Swapping side chains on a nanobody against an ANTAR domain protein

The target is an ANTAR domain-containing protein from Streptomyces: MSAELERLRAENRQLHEAVTSHAVVDQAIGVLVALGRISPTDGFAVLRQVSQHTNIKLSALAECILQHGRGADLPGPVQTELLTALKERFVPTGLFDKSGDAAAWIR

The starting nanobody, numbered sequentially along its chain, is: DVQLQESGGGSVQAGGSLTLSCTASGLQPLFYLLGWYRQAPGKERELIATINVVGRPDYKDSVQGRFIITRDNTGDNTKSTVTLQMNRLKPEDTAVYYCNTRRFLTGAQTWGQGTRVTVSS

Predicted starting complex, target first:
Amino acid sequence: MSAELERLRAENRQLHEAVTSHAVVDQAIGVLVALGRISPTDGFAVLRQVSQHTNIKLSALAECILQHGRGADLPGPVQTELLTALKERFVPTGLFDKSGDAAAWIR
Amino acid sequence: DVQLQESGGGSVQAGGSLTLSCTASGLQPLFYLLGWYRQAPGKERELIATINVVGRPDYKDSVQGRFIITRDNTGDNTKSTVTLQMNRLKPEDTAVYYCNTRRFLTGAQTWGQGTRVTVSS
Repeated sequence: MSAELERLRAENRQLHEAVTSHAVVDQAIGVLVALGRISPTDGFAVLRQVSQHTNIKLSALAECILQHGRGADLPGPVQTELLTALKERFVPTGLFDKSGDAAAWIR
Repeated sequence: DVQLQESGGGSVQAGGSLTLSCTASGLQPLFYLLGWYRQAPGKERELIATINVVGRPDYKDSVQGRFIITRDNTGDNTKSTVTLQMNRLKPEDTAVYYCNTRRFLTGAQTWGQGTRVTVSS
């Protein structure tokens, strides 16, 4: 009984950590969607690309982005890779998007 | 502290072109919307163009098709440059032009000192 209880507690902690990590990544995707007016699929692709190029775990990268919103600095390599990846997802055209930008969300 | 420096203003005859430049320093570019406003004599300051972090622009109808805003975030984590190419200028474009930054979430704004553009008929 005691050993089984400890196993269930360990499994419960593991599941909660996974849920928390996934939620942070989803939050960072939302920030990128707003900043770039890109799709959530592209937002995830940006995070994955930056994670691969910097060797930073997705959840840690997501946390960097959220903390940047709170005023913390981004590590230089992270910002460089983010800006590059975001620009790659924007397809330049002669047509102008009528949607608002990130500033429109604050108004 | 974000600092803005505009340049490129001056006088031109109607139909001419001018290019305004603005360097924003003391910022990490990711969270900033950049833009240009103008204020004609006796008028309120008006937004004429914005450009987001990926280079997606938006224009006021009165300048659409004549003005081109571009943004360069490459090379420096603490700098962005925004450019406004103004073509087929009209006397009603005469104004002081202001560079502006707006931070995502907070809406905090920073303004340049302004650069004067005069378009004579």

Every structure and binding outcome here is a computed prediction rather than a measurement.

If F31L/L105V were the only difference from the starting nanobody, our first parent, would binding remain the same? No, it is predicted to fall sharply. In the parent, F31 of CDR1 lies against target V31, L35, H68 and G69, while L105 of CDR3 also meets target G69. Both swaps keep a hydrophobic side chain but shrink it, which may leave this shared patch underfilled. The mutant cannot be placed reliably on the target, so its new contacts are unknown.

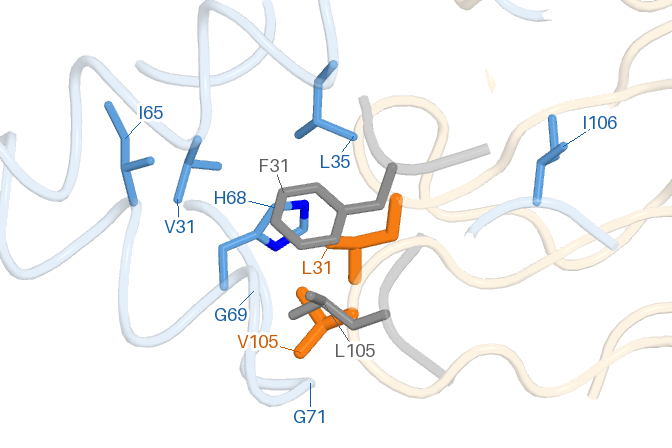
F31L/L105V is shown near target V31, L35, H68 and G69, with old side chains in gray, new ones in orange and target residues in blue. Here and below, any dashes link polar atoms that lie close in one sampled model; some don't hold up in repeat predictions, and the text doesn't count them.

How would G55Y/L105F change the interaction with the target? It would weaken it greatly, according to the prediction. In CDR2, binder G55 only grazes target F90, and the tyrosine only grazes target K87. The new phenylalanine meets target V31 and A34, where the leucine met G69. The nanobody also shifts, bringing its L47 against target F96, A102 and I106. Binder L30 loses a backbone hydrogen bond to target Q79, and binder R56 leaves target R37. The added bulk may favor a poorer fit despite the new contacts.

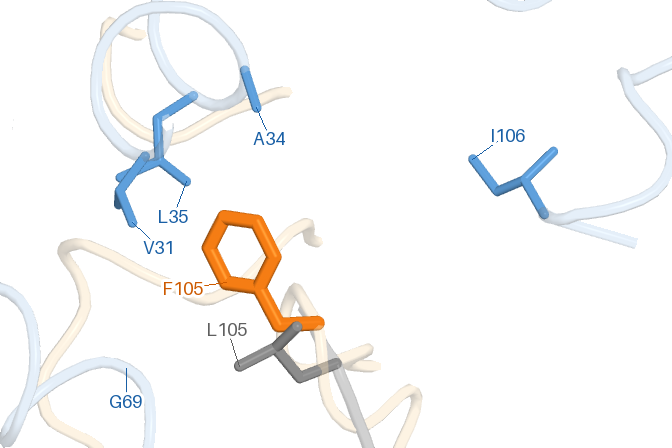
L105F is shown with target V31, A34, L35 and G69.

Does V53I/P57A make this nanobody a weaker binder? Yes, it is predicted to be far weaker. Both swaps are in CDR2, where the parent's V53 rests on target L35 and its P57 just brushes target R37. Isoleucine adds a carbon where space may be tight, and alanine frees a backbone that proline restrains. With no dependable structure for the mutant, neither effect can be confirmed.

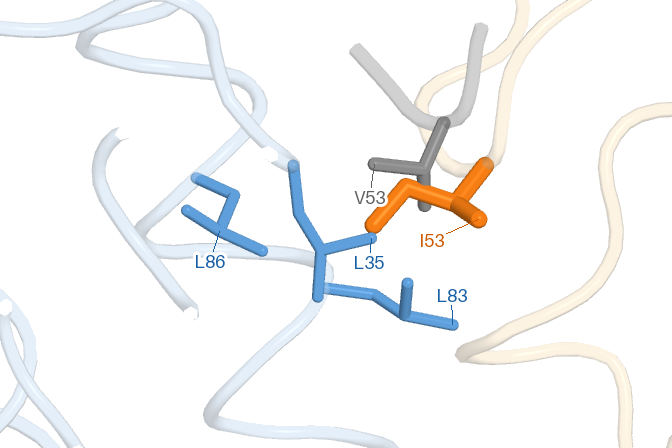
V53I is shown with target L35, L83 and L86.

True or false: the Q28F/Y59L mutant binds less tightly than the parent? True, its predicted binding is much weaker. Binder Q28, in CDR1, sits among target H68, D73, L74 and Q79 and hydrogen bonds to the backbone of L74. Binder Y59, in CDR2, has no lasting contact. The mutant finds no convincing placement, plausibly because a phenyl ring cannot replace glutamine's hydrogen bond, though Y59L may contribute.

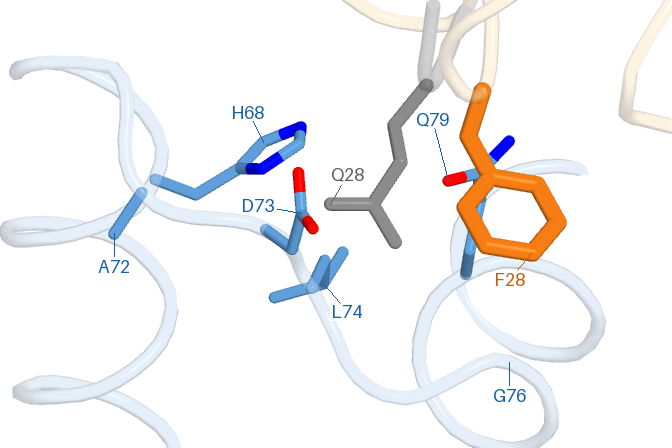
Q28F is shown with target H68, D73, L74 and Q79.

If P29F/V54Y were all that set a mutant apart from the parent, would binding stay the same? No, it is expected to drop steeply. The parent's P29, in CDR1, leans on target L83, and its V54, in CDR2, fits against target G36, L86 and F90. Two compact side chains become large aromatic ones, which may crowd these helical surfaces, but the mutant's position is too uncertain to tell.

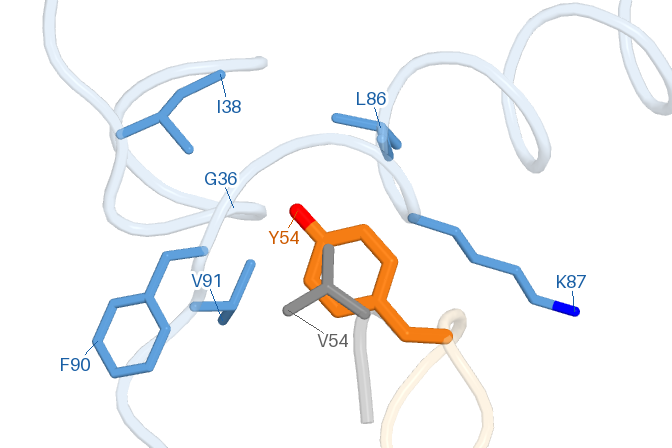
V54Y is shown with target G36, L86, K87 and F90.

How would T50Y/V54P alter the interaction? It would weaken the predicted binding severely. Both positions belong to CDR2, where T50 makes no persistent contact and V54 touches target G36, L86 and F90. Proline is close to valine in size but restricts the backbone and removes its amide hydrogen, while tyrosine needs much more room than threonine. Either could distort the loop, and no trustworthy complex emerges to tell them apart.

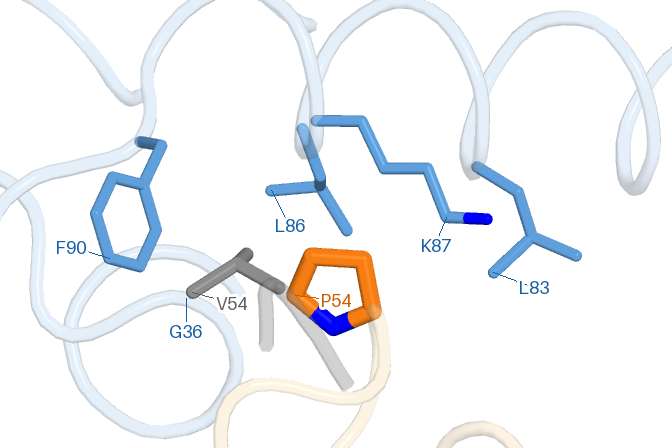
V54P is shown with target G36, L86 and F90.

Does P29F/V54L loosen the nanobody's hold on the target? Yes, by a wide predicted margin, and the binding mode is unresolved. Leucine preserves the hydrophobic character that binder V54 presents to target G36, L86 and F90, although it reaches farther. P29F again replaces the rigid ring beside target L83. That shared swap could account for both mutants that carry it, so this result does not show that leucine alone is harmful at binder position 54.

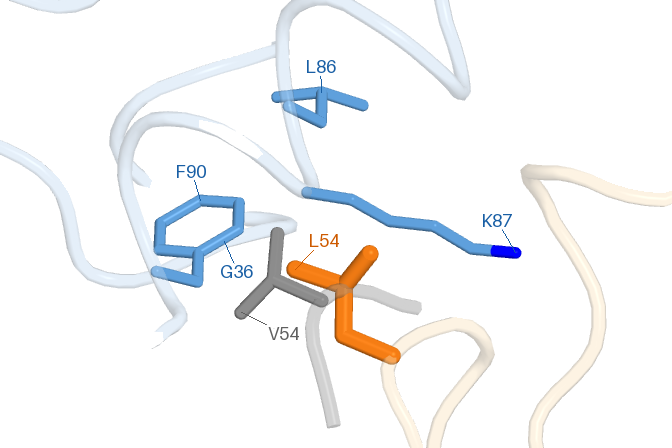
V54L is shown with target G36, L86, K87 and F90.

True or false: the R103L/L105M mutant holds the target less tightly than the parent does? True, and the computed loss is large. In CDR3, the parent's R103 hydrogen bonds to the backbone of target H68 and G69, and its L105 rests against that glycine. Arginine is well suited to donating bonds to exposed carbonyls, whereas a leucine side chain donates none. That is a likely cost, though the flexible methionine may matter too, and the mutant yields no reliable contacts to inspect.

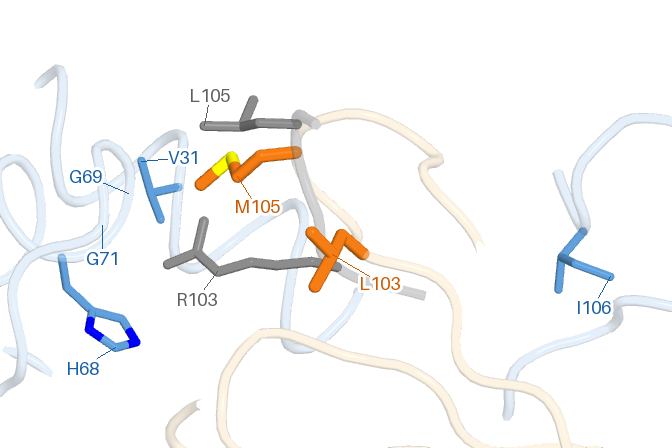
R103L/L105M is shown with target V31, H68 and G69.

If F31L/R56L were the only change to the parent, would binding be preserved? No, it is predicted to decrease greatly, with no clear docking arrangement. F31L again takes the ring away from target V31, L35, H68 and G69. Binder R56, in CDR2, lies along target R37 and F90, placing two positive charges close together. Leucine would remove that repulsion, but any benefit seems to be outweighed, perhaps by lost packing at either site.

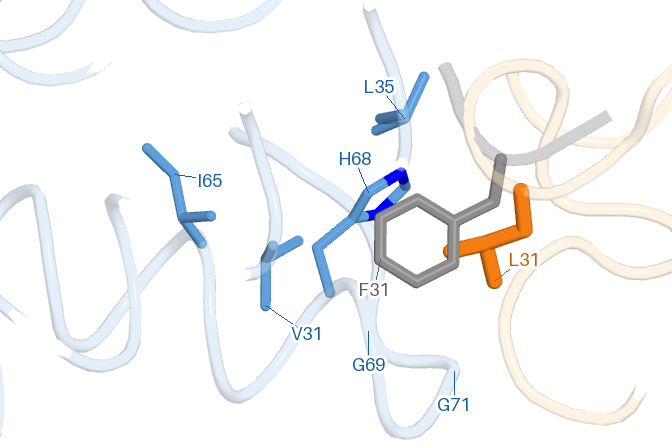
F31L is shown with target V31, L35, H68 and G69.

What would L30W/V53M do to the interaction? It would weaken it a great deal in the model. The parent's L30 in CDR1 and V53 in CDR2 both press on target L35, and the backbone of L30 hydrogen bonds to target Q79. Both replacements are larger, so they may overfill the space around that target leucine. This remains an inference, since the mutant cannot be positioned with confidence.

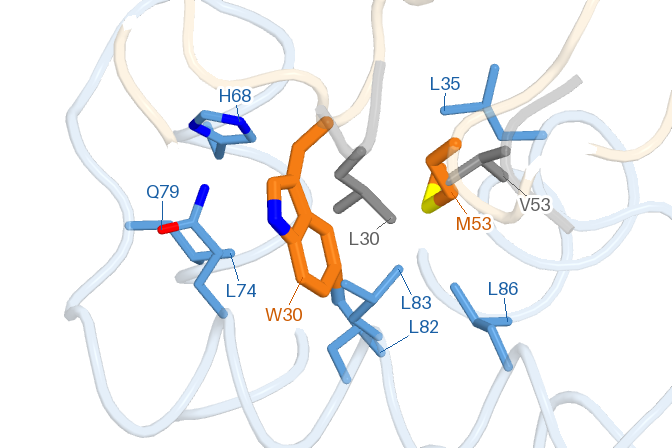
L30W/V53M is shown with target L35, Q79, L82 and L83.

Does T50Y/N52Y make for a weaker binder? Yes, a much weaker one by prediction. In the parent's CDR2, N52 hydrogen bonds to the backbone of target L35, while T50 has no regular partner. Tyrosine holds its hydroxyl much farther out than asparagine holds its amide, so it probably cannot make the same bond. Two new rings may also crowd the loop, though no credible complex is available to check.

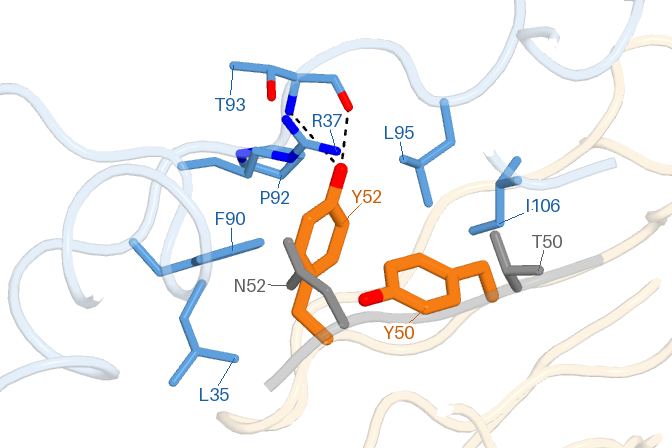
T50Y/N52Y is shown with target L35, R37 and F90.

True or false: the P57A/L105P mutant binds less tightly than the parent? False, it is predicted to bind more tightly, and it becomes the new parent. Binder A57 skims target R37 as the proline did, and binder P105 keeps the leucine's contact with target G69. The gains appear elsewhere, as binder F31 reaches target I65 and binder F104 reaches target V31. Proline may hold CDR3 in a helpful shape, but neither swap is tested alone. P57A also appeared in the unfavorable V53I/P57A mutant, a reminder that a pair's outcome need not reflect both members.

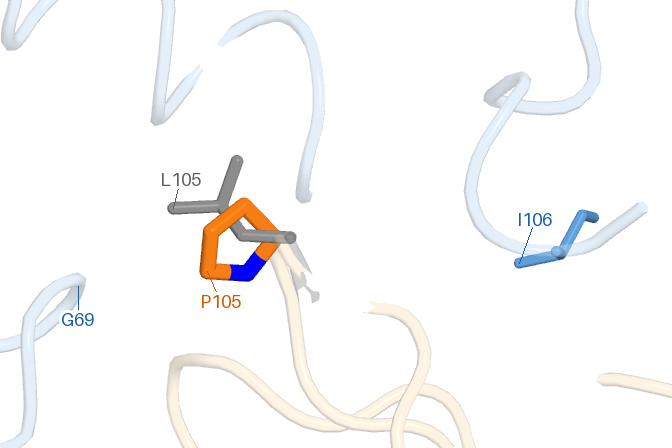
L105P is shown with target G69 and I106.

If R56K/R102G were the only difference from this new parent, would binding remain the same? No, predicted binding falls heavily, and the mutant's placement is uncertain. The parent's R56 lies against target R37 and F90 and hydrogen bonds to the backbone of R37, while its R102, in CDR3, lightly touches target I106. Lysine keeps the charge but lacks arginine's flat, hydrogen-bonding tip, and glycine may make CDR3 too mobile. Either could explain the loss.

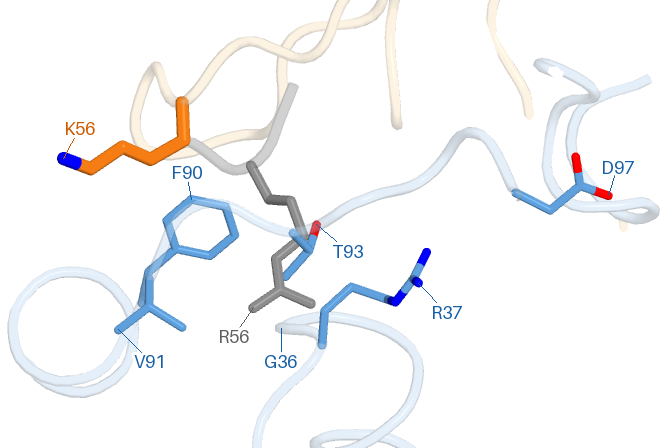
R56K is shown with target G36, R37 and F90.

How would F31M/L33F change the interaction? It would strengthen it, the model predicts, and both CDR1 swaps pass into the parent. Binder M31 keeps the ring's contacts with target V31, L35, H68 and G69, giving up I65. Where binder L33 met only target I106, F33 spans target L35, W105 and I106. Elsewhere, binder L30 trades target L74 for H68, binder R103 gains a hydrogen bond to the backbone of target G69, and binder F104 leaves target V31. The charges of binder R56 and target R37 also move apart. Broader hydrophobic coverage by the new ring, beside an adaptable methionine, is a plausible reason, but the credit belongs to the pair.

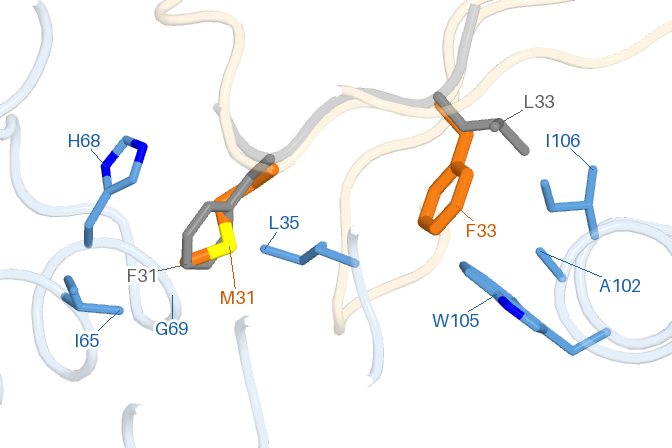
F31M/L33F is shown with target L35, H68, G69, W105 and I106.

Does M31L/Y59D make the nanobody a weaker binder than the parent? Yes, it is predicted to be weaker, though the drop is milder than the earlier losses. Binder L31 still touches target L35 and H68 but no longer V31 or G69. Target G69 also loses its hydrogen bond from binder R103 and its contact with binder P105. In CDR2, D59 meets target F96, where the tyrosine had no stable partner, yet this does not appear to compensate. Branched leucine seems to cover the patch around target G69 less well than methionine or phenylalanine, which fits both F31L mutants too.

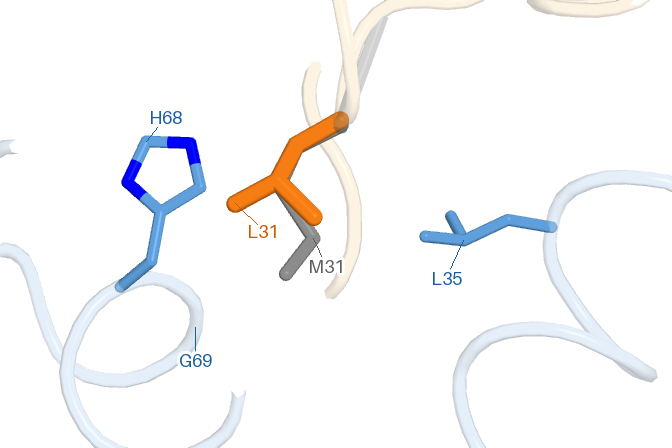
M31L is shown with target L35, H68 and G69, with the old binder laid onto the new pose.

True or false: the L30Y/R56T mutant binds less tightly than the parent? True, far less tightly in the prediction, so the parent stays. Binder L30 nestles against target L35 and H68, where tyrosine may be too bulky. Threonine is probably too short to copy binder R56, which reaches target F90 and bonds to the backbone of target R37. The modelled complex is too doubtful to show which matters more.

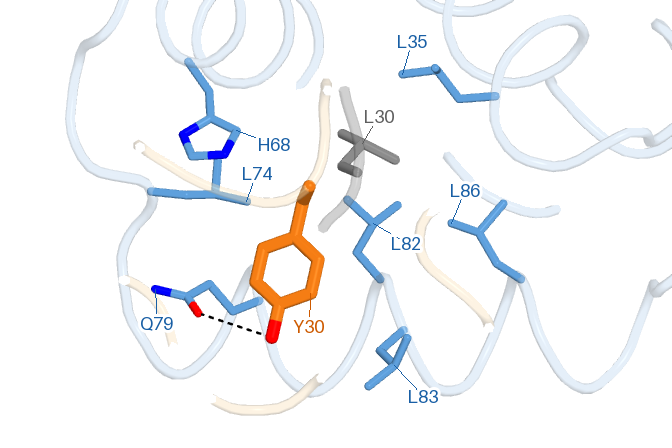
L30Y is shown with target L35, H68, L74 and Q79.

The best design carries F31M/L33F/P57A/L105P, has a confidently modelled interface and is predicted to bind far better than the start: DVQLQESGGGSVQAGGSLTLSCTASGLQPLMYFLGWYRQAPGKERELIATINVVGRADYKDSVQGRFIITRDNTGDNTKSTVTLQMNRLKPEDTAVYYCNTRRFPTGAQTWGQGTRVTVSS

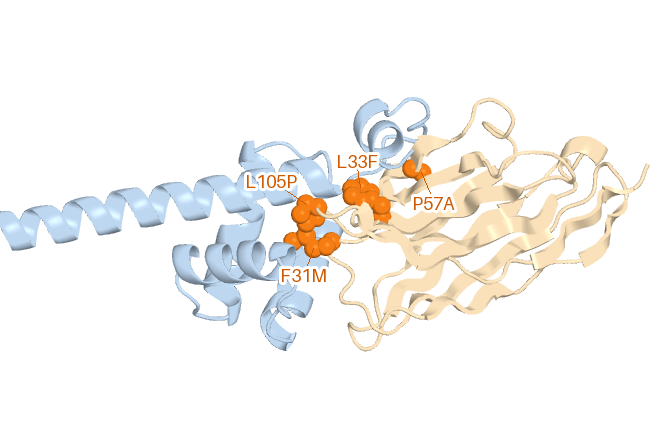
The whole final complex is shown with the target in pale blue, the binder in pale orange and the F31M/L33F/P57A/L105P side chains as orange spheres.

Against this target, the predictions favor a close hydrophobic fit around its L35, supplied by binder L30, M31, F33, V53 and F104. Binder position 31 suits methionine or phenylalanine, which both reach target V31 and G69, and an aromatic ring at 33, paired with M31, covers target W105 and I106. Compact residues complete the fit, with binder P29 on target L83, binder V54 on target G36, L86 and F90, and binder P105, introduced alongside A57, on target G69.

They also favor keeping the surrounding polar contacts. Binder Q28, N52, R56, R102 and R103 hydrogen bond to the target's backbone, framework N77 bonds to target Q79 and T80, and binder D58 forms a salt bridge with target R37. Because every swap comes in a pair, the cautions are provisional, but the predictions argue against leucine at binder position 31, extra bulk at 29, 30, 53 or 54, and replacing the side chains that bond to the target's backbone.